Designing a nanobody against a Listeria FeS cluster biogenesis protein

The target is an FeS cluster biogenesis domain-containing protein from Listeria, or possibly one domain of it: MRIEVSKEAAEKILNKKPDGAKLILNLNDGAGKFSDLAGSCSLDLAFDLVFVDSDEDLHEYTAEVDSDIGTFYMKPYSLDYLDQENHLRVSSMGMLVLSGTYSGIISGNVPVKDKTTMTKH

The binder starts as this nanobody: QVQLQESGGGLVQAGGSLRLSCAAAGRTFSINNMGWFRQAPGKEREFVGTMSFIRDIPYYADSVKGRFIISRDNAKNTVYLQMNSLKPEDTAVYYCAAFTLDTELGRLLIYWGQGTQVTVSS

In silico complex, binder last:
Amino acid sequence: MRIEVSKEAAEKILNKKPDGAKLILNLNDGAGKFSDLAGSCSLDLAFDLVFVDSDEDLHEYTAEVDSDIGTFYMKPYSLDYLDQENHLRVSSMGMLVLSGTYSGIISGNVPVKDKTTMTKH
Amino acid sequence: QVQLQESGGGLVQAGGSLRLSCAAAGRTFSINNMGWFRQAPGKEREFVGTMSFIRDIPYYADSVKGRFIISRDNAKNTVYLQMNSLKPEDTAVYYCAAFTLDTELGRLLIYWGQGTQVTVSS
Repeated sequence: MRIEVSKEAAEKILNKKPDGAKLILNLNDGAGKFSDLAGSCSLDLAFDLVFVDSDEDLHEYTAEVDSDIGTFYMKPYSLDYLDQENHLRVSSMGMLVLSGTYSGIISGNVPVKDKTTMTKH
Repeated sequence: QVQLQESGGGLVQAGGSLRLSCAAAGRTFSINNMGWFRQAPGKEREFVGTMSFIRDIPYYADSVKGRFIISRDNAKNTVYLQMNSLKPEDTAVYYCAAFTLDTELGRLLIYWGQGTQVTVSS
């Protein structure tokens, strides 16, 4: 299982990523340390891309998916939404889009969030 | 639209066992997996375990691995959570969840049950 990251998407992500940070591809379902969607009943979900410190405890995010820009850490059950071959690209509107070769669009807008403790200097 | 009904919660002594069930009704043909989350008062909702309907493989949180067993009824969109060797730390409201993907709209949908209380006394 792999995520192919386009050159445009890689630039967009890496320009925002602090050095040494880990990449989480997070199903933002309100569960786990990095999910910030509060108490939804039955609503649209999205993946978001979260930067975390390299020493962060990722015990909920034990699945690892290889990509052109390194390892994406994921909640194991969220792998059910991926194909064997997946793509992270930039839409005409400038948003990150996660898609699978057979599934098509998985998440049409993948926001980037920085949850590192790194300072802004 | 998917409706979820949990059952099997209650009060049990530490070291005991309890079996939860969750049945899905409605448009169940689009369900990719079903599973269990829990939330104790003042804490974040925590992943417990899920059963992939695509891979037929369970996934468990480390805190319950070896003690909890997820199974499904092959003929139904029903999952079970067998909870063994229960600890006071397992006390929480247990929520069933069903995950679907609408590939035409690029939308992930999650449906939650109402929750069932599990209380483990010392």

The site includes a helical patch of the target bearing Tyr77, Asp80 and Tyr81, a strand from Ser42 to Asp44, and loop residues such as Asp29, Leu45 and Ile106. Residues are numbered sequentially along each chain, not by an antibody scheme.

All structures and binding effects here are inferred by computation, and none has been observed. A script makes each candidate by mutating the best design so far, the incumbent.

The first candidate carries Ser52Phe in the binder's CDR2, and computed binding stays about level. Neither it nor the starting design can be placed reliably on the target, so there are no contacts to compare. The starting design remains the incumbent.

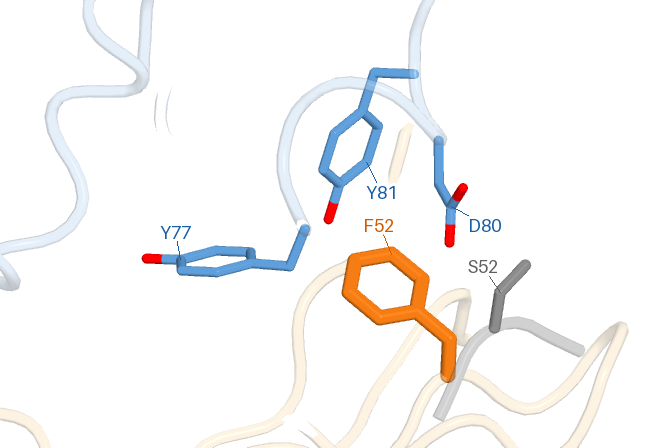
Ser52Phe, with the old side chain in gray, the new one in orange, and target residues Tyr77, Asp80 and Tyr81 in blue. Here and below, any dashes link polar atoms that lie close in one sampled model; the description keeps to bonds found in a majority of the models.

Thr100Ile, in CDR3, ties with the incumbent by the score. The new isoleucine finds no consistent partner on the target, which may be why it makes little difference. Threonine stays.

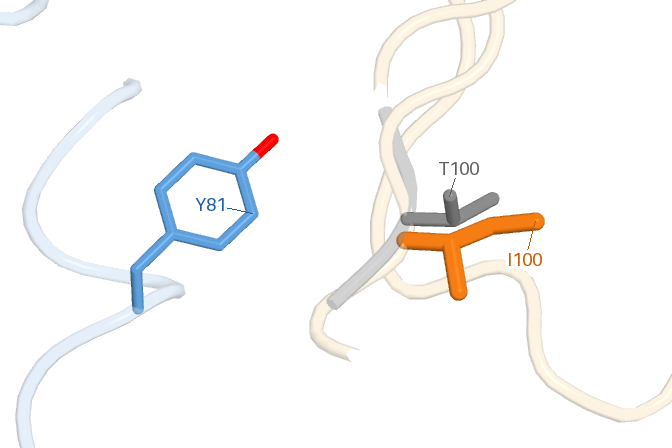
Thr100Ile, shown with target Tyr81.

Asn33Met, in CDR1, is favored by the calculation. Where the asparagine design had no dependable pose, methionine rests against target Tyr77 and Asp80. Its longer, flexible, nonpolar side chain plausibly offers the helical patch a better packing surface than a short amide does. This candidate becomes the incumbent.

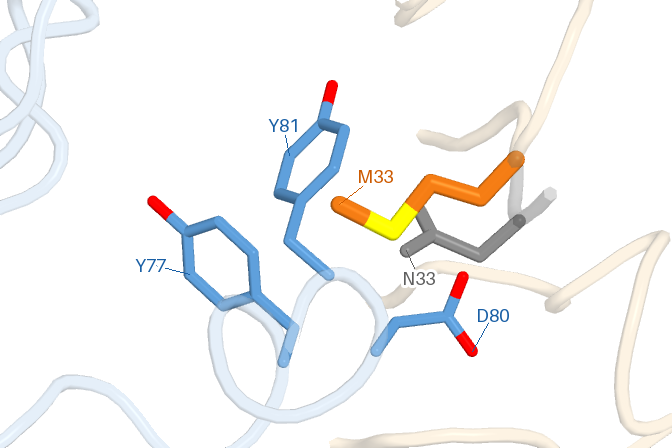
Asn33Met, shown with target Tyr77, Asp80 and Tyr81.

The next candidate combines Ser52Ile, Thr103Phe and Tyr111His, and computed binding goes down sharply. In the incumbent, Ser52 hydrogen-bonds to target Asp80, while Thr103 and Tyr111 in CDR3 touch target Ser103 and Leu43, respectively. The mutant cannot be placed reliably. Isoleucine lacks the hydroxyl for the Asp80 bond, but any of the three mutations could be responsible, and all are discarded.

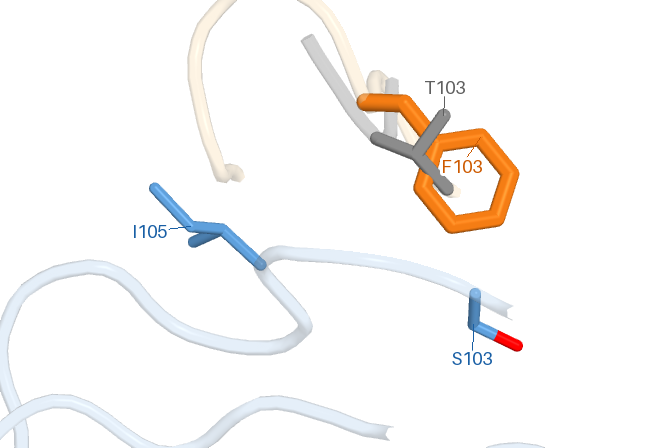
Thr103Phe, shown with target Ser103 and Ile105.

With Thr103Tyr alone, computed binding is essentially unchanged. Tyrosine lies against target Ser103 just as threonine did. Elsewhere, binder Arg45 and Tyr59 gain hydrogen bonds while binder Leu109 and Tyr111 lose contact with target Leu43, perhaps an even trade. The incumbent keeps Thr103.

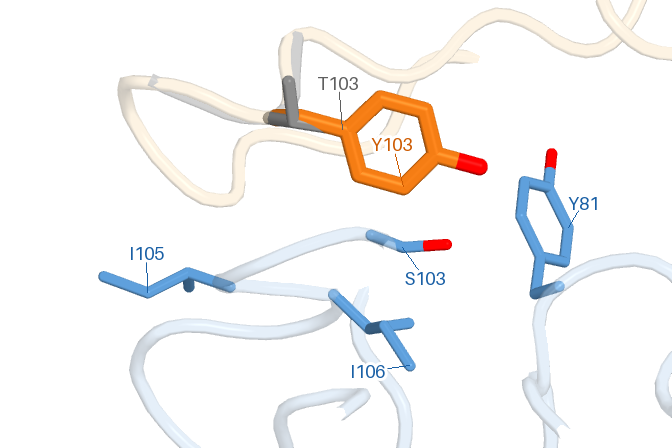
Thr103Tyr, shown with target Tyr81, Ser103, Ile105 and Ile106.

Phe99Tyr, Leu108Arg and Leu109Ser come together in CDR3, and the candidate is superior by the score. Binder Phe99 sat among target Leu27, Asp29, Leu45 and Tyr77. Tyrosine keeps most of that packing, touches target Tyr81 in place of Leu27, and adds a hydrogen bond to Asp29, a natural partner for its hydroxyl.

At binder position 108, arginine retains leucine's backbone hydrogen bond with target Leu45 and its contact with Tyr81. It gives up other packing but reaches target Ile106 and bonds to its backbone. Binder Ser109 only grazes the strand where leucine leaned on target Leu43 and Asp44. The new polar contacts may explain the gain, though no single mutation can be credited. All three pass into the new incumbent.

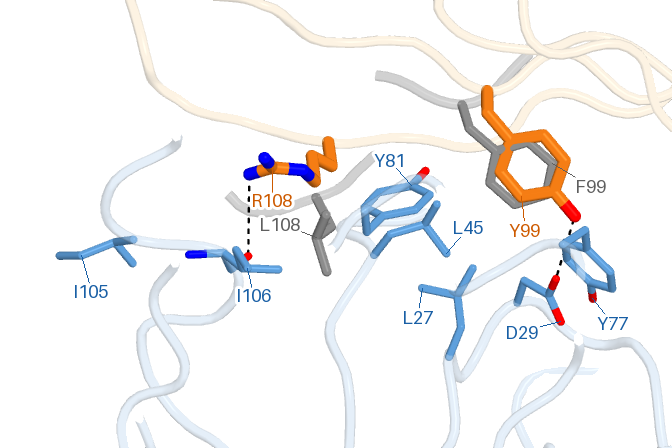
Leu108Arg and Phe99Tyr, with target residues including Asp29, Leu45, Tyr77, Tyr81 and Ile106.

A candidate with Arg55Gly, Tyr99Thr and Arg108Lys is strongly disfavored by the calculation. In the incumbent, Arg55 of CDR2 forms a salt bridge with target Asp80 and hydrogen-bonds to the target backbone at Leu79, Asp80 and Leu82. Glycine removes that side chain, threonine removes the ring at 99, and lysine offers fewer hydrogen-bonding options at 108. No trustworthy pose remains to show which loss matters most, and the set is dropped.

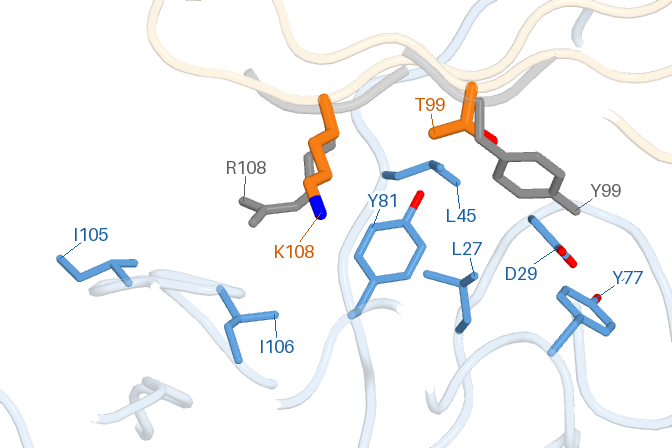
Arg108Lys and Tyr99Thr, overlaid on the earlier design's pose, with target residues including Asp29, Leu45, Tyr77 and Ile106.

Arg55Tyr by itself is inferior by the score. Tyrosine still touches target Asp80, but the salt bridge and the bonds to the target backbone vanish. Packing alone seems a poor substitute for a positive group that can donate several hydrogen bonds, and arginine stays.

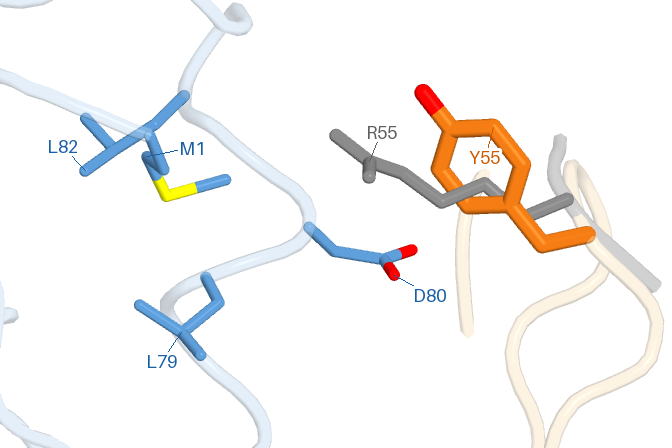
Arg55Tyr, shown with target Met1, Leu79, Asp80 and Leu82.

Ile110Val trims one carbon from a CDR3 side chain, and computed binding goes up. Isoleucine touched only target Leu45. Valine also meets target Asp29 and Leu43, and its backbone hydrogen-bonds to that of Leu43. Nearby, binder Ser109 gains a hydrogen bond to target Asp44, and binder Trp112 gains one to the backbone of target Asp29. The smaller residue probably lets this stretch settle closer along the target strand. The candidate takes over as incumbent.

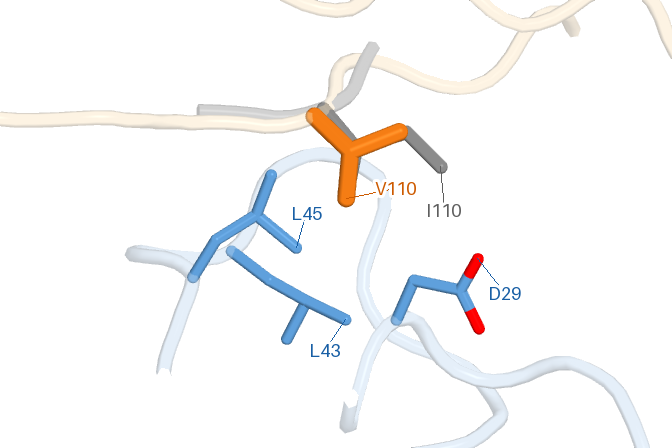
Ile110Val, shown with target Asp29, Leu43 and Leu45.

Tyr99Trp sends computed binding steeply down. Tryptophan keeps the hydrogen bond to target Asp29 and the contact with Tyr77, but no longer packs against Asp29 or Leu45. Farther away, binder Met33 loses target Asp80, and binder Arg45 loses its backbone bond with target Gly32. The larger ring may fit badly enough to shift the whole nanobody. Tyr99 is retained.

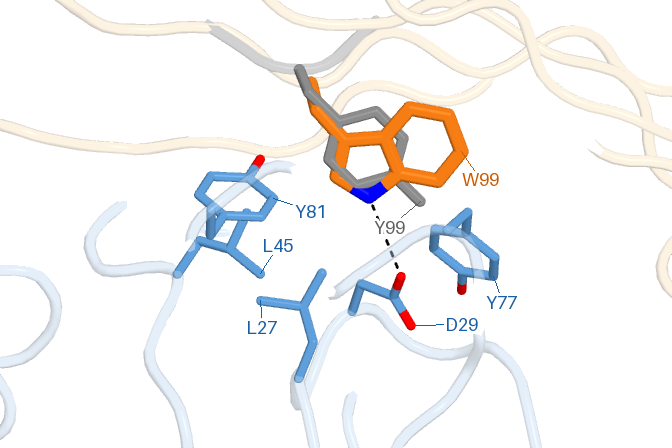
Tyr99Trp, shown with target Leu27, Asp29, Leu45, Tyr77 and Tyr81.

Ser52Ala is disfavored by the calculation. Without the hydroxyl, the hydrogen bond to target Asp80 dwindles to a glancing contact. Binder Met33 also slips off Asp80, and binder Arg55 loses its bond to that residue's backbone. Serine, which stays, appears to help organize the contacts around this aspartate.

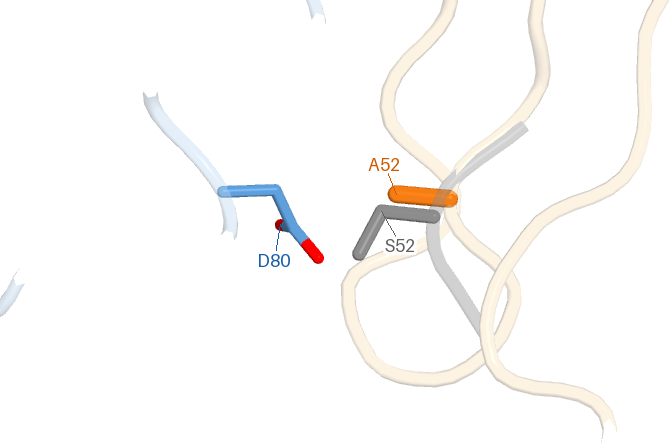
Ser52Ala, shown with target Asp80.

Met33Leu is inferior to the incumbent by the score. Leucine keeps the contact with target Tyr77 but misses Asp80. Both side chains are hydrophobic, so methionine's longer, unbranched reach is the likely difference. The mutation is not kept.

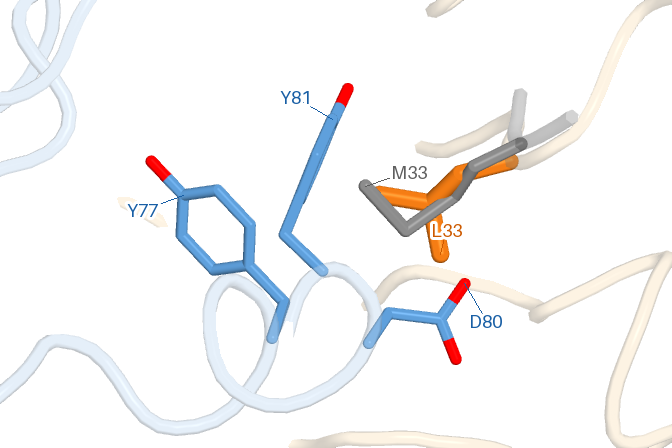
Met33Leu, shown with target Tyr77, Asp80 and Tyr81.

Arg55Tyr comes up again, now alongside Val110, and computed binding goes down. The ring rests on target Asp80 without replacing arginine's salt bridge or its bonds to the backbone of target Asp80 and Leu82. The preference for arginine thus holds in both backgrounds, and the incumbent stands.

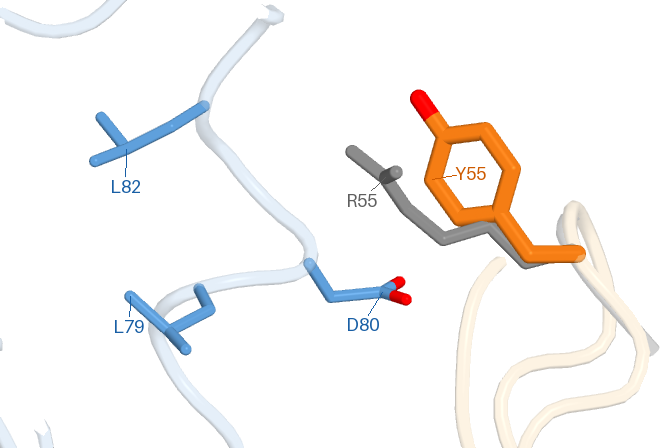
Arg55Tyr, shown with target Leu79, Asp80 and Leu82.

Tyr99Lys is far inferior by the score. Lysine could in principle pair with target Asp29, but the candidate has no reliable pose. A flexible, charged chain presumably cannot stand in for a flat ring nestled against target Leu45 and Tyr77. Tyrosine remains.

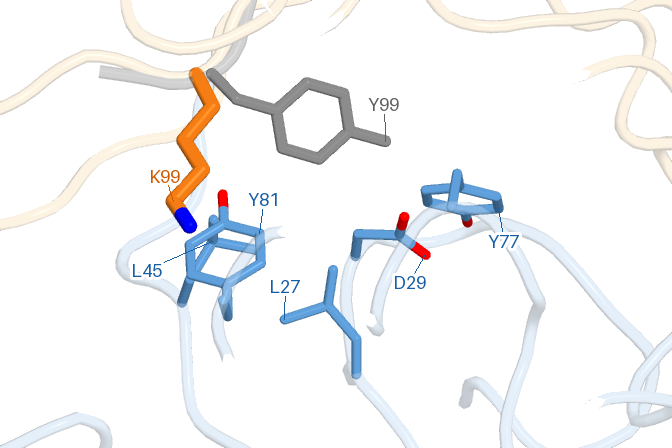
Tyr99Lys, overlaid on the earlier design's pose, with target Leu27, Asp29, Leu45, Tyr77 and Tyr81.

Tyr59Arg, in CDR2, is neither favored nor disfavored by the calculation. Arginine preserves the packing against target Pro76 and Tyr77 and swaps a hydrogen bond to Asp80 for a salt bridge. However, binder Met33, Ser52 and Arg55 each lose an interaction with that same aspartate, which may cancel any benefit. The incumbent keeps Tyr59.

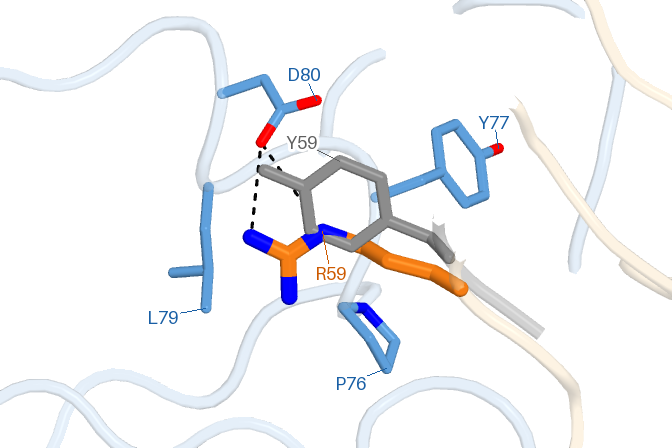
Tyr59Arg, shown with target Pro76, Tyr77, Leu79 and Asp80.

With Arg108Ile, computed binding goes down. Isoleucine keeps the backbone bond with target Leu45 and packs more widely, adding target Leu27, Phe47 and Ile106. It cannot make arginine's hydrogen bonds to the backbone of target Ile105 and Ile106, and binder Arg45 and Tyr59 lose hydrogen bonds too. The extra hydrophobic contact apparently fails to repay these polar losses, and arginine stays.

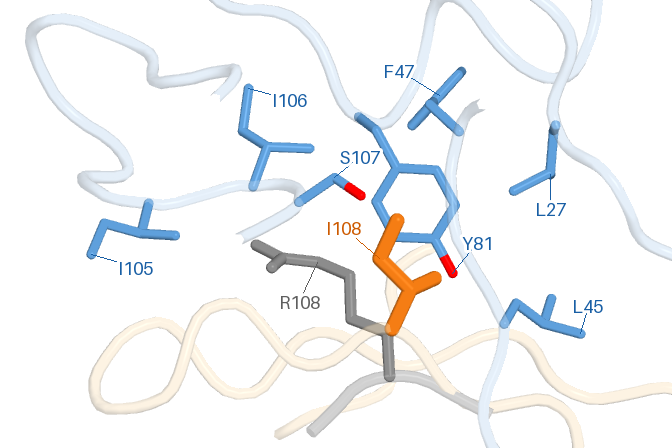
Arg108Ile, with target residues including Leu27, Leu45, Phe47, Tyr81, Ile105 and Ile106.

The best design overall carries Asn33Met, Phe99Tyr, Leu108Arg, Leu109Ser and Ile110Val. It is far superior to the start by the score, and its interface is predicted with confidence.

Its sequence is: QVQLQESGGGLVQAGGSLRLSCAAAGRTFSINMMGWFRQAPGKEREFVGTMSFIRDIPYYADSVKGRFIISRDNAKNTVYLQMNSLKPEDTAVYYCAAYTLDTELGRRSVYWGQGTQVTVSS

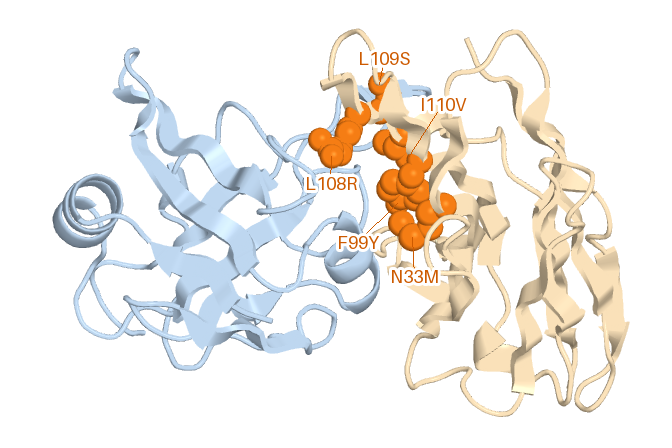
The final complex, with the target in pale blue, the binder in pale orange, and side chains that differ from the start as orange spheres.

The predictions favor a binder that surrounds target Tyr77 and Asp80. That means a long, flexible methionine at binder position 33, a small hydroxyl at 52, and an arginine at 55 that engages both the aspartate's charge and the nearby backbone. Position 59 accepts tyrosine or arginine about equally. The binder's framework residues Phe37 and Phe47 also rest against target Tyr77, though their contribution is untested.

In CDR3, the predictions favor tyrosine at 99, which combines a moderately sized ring with a hydrogen bond to target Asp29. They also favor arginine at 108 to reach the target backbone at Ile105 and Ile106, and a compact valine at 110, with these two positions pairing backbone to backbone with target Leu45 and Leu43. Binder Ser109 bonds to target Asp44, although its effect is never isolated. The choices to avoid are tryptophan or lysine at 99, leucine at 33, and replacements at 52, 55 or 108 that give up side-chain hydrogen bonds, even when they add packing.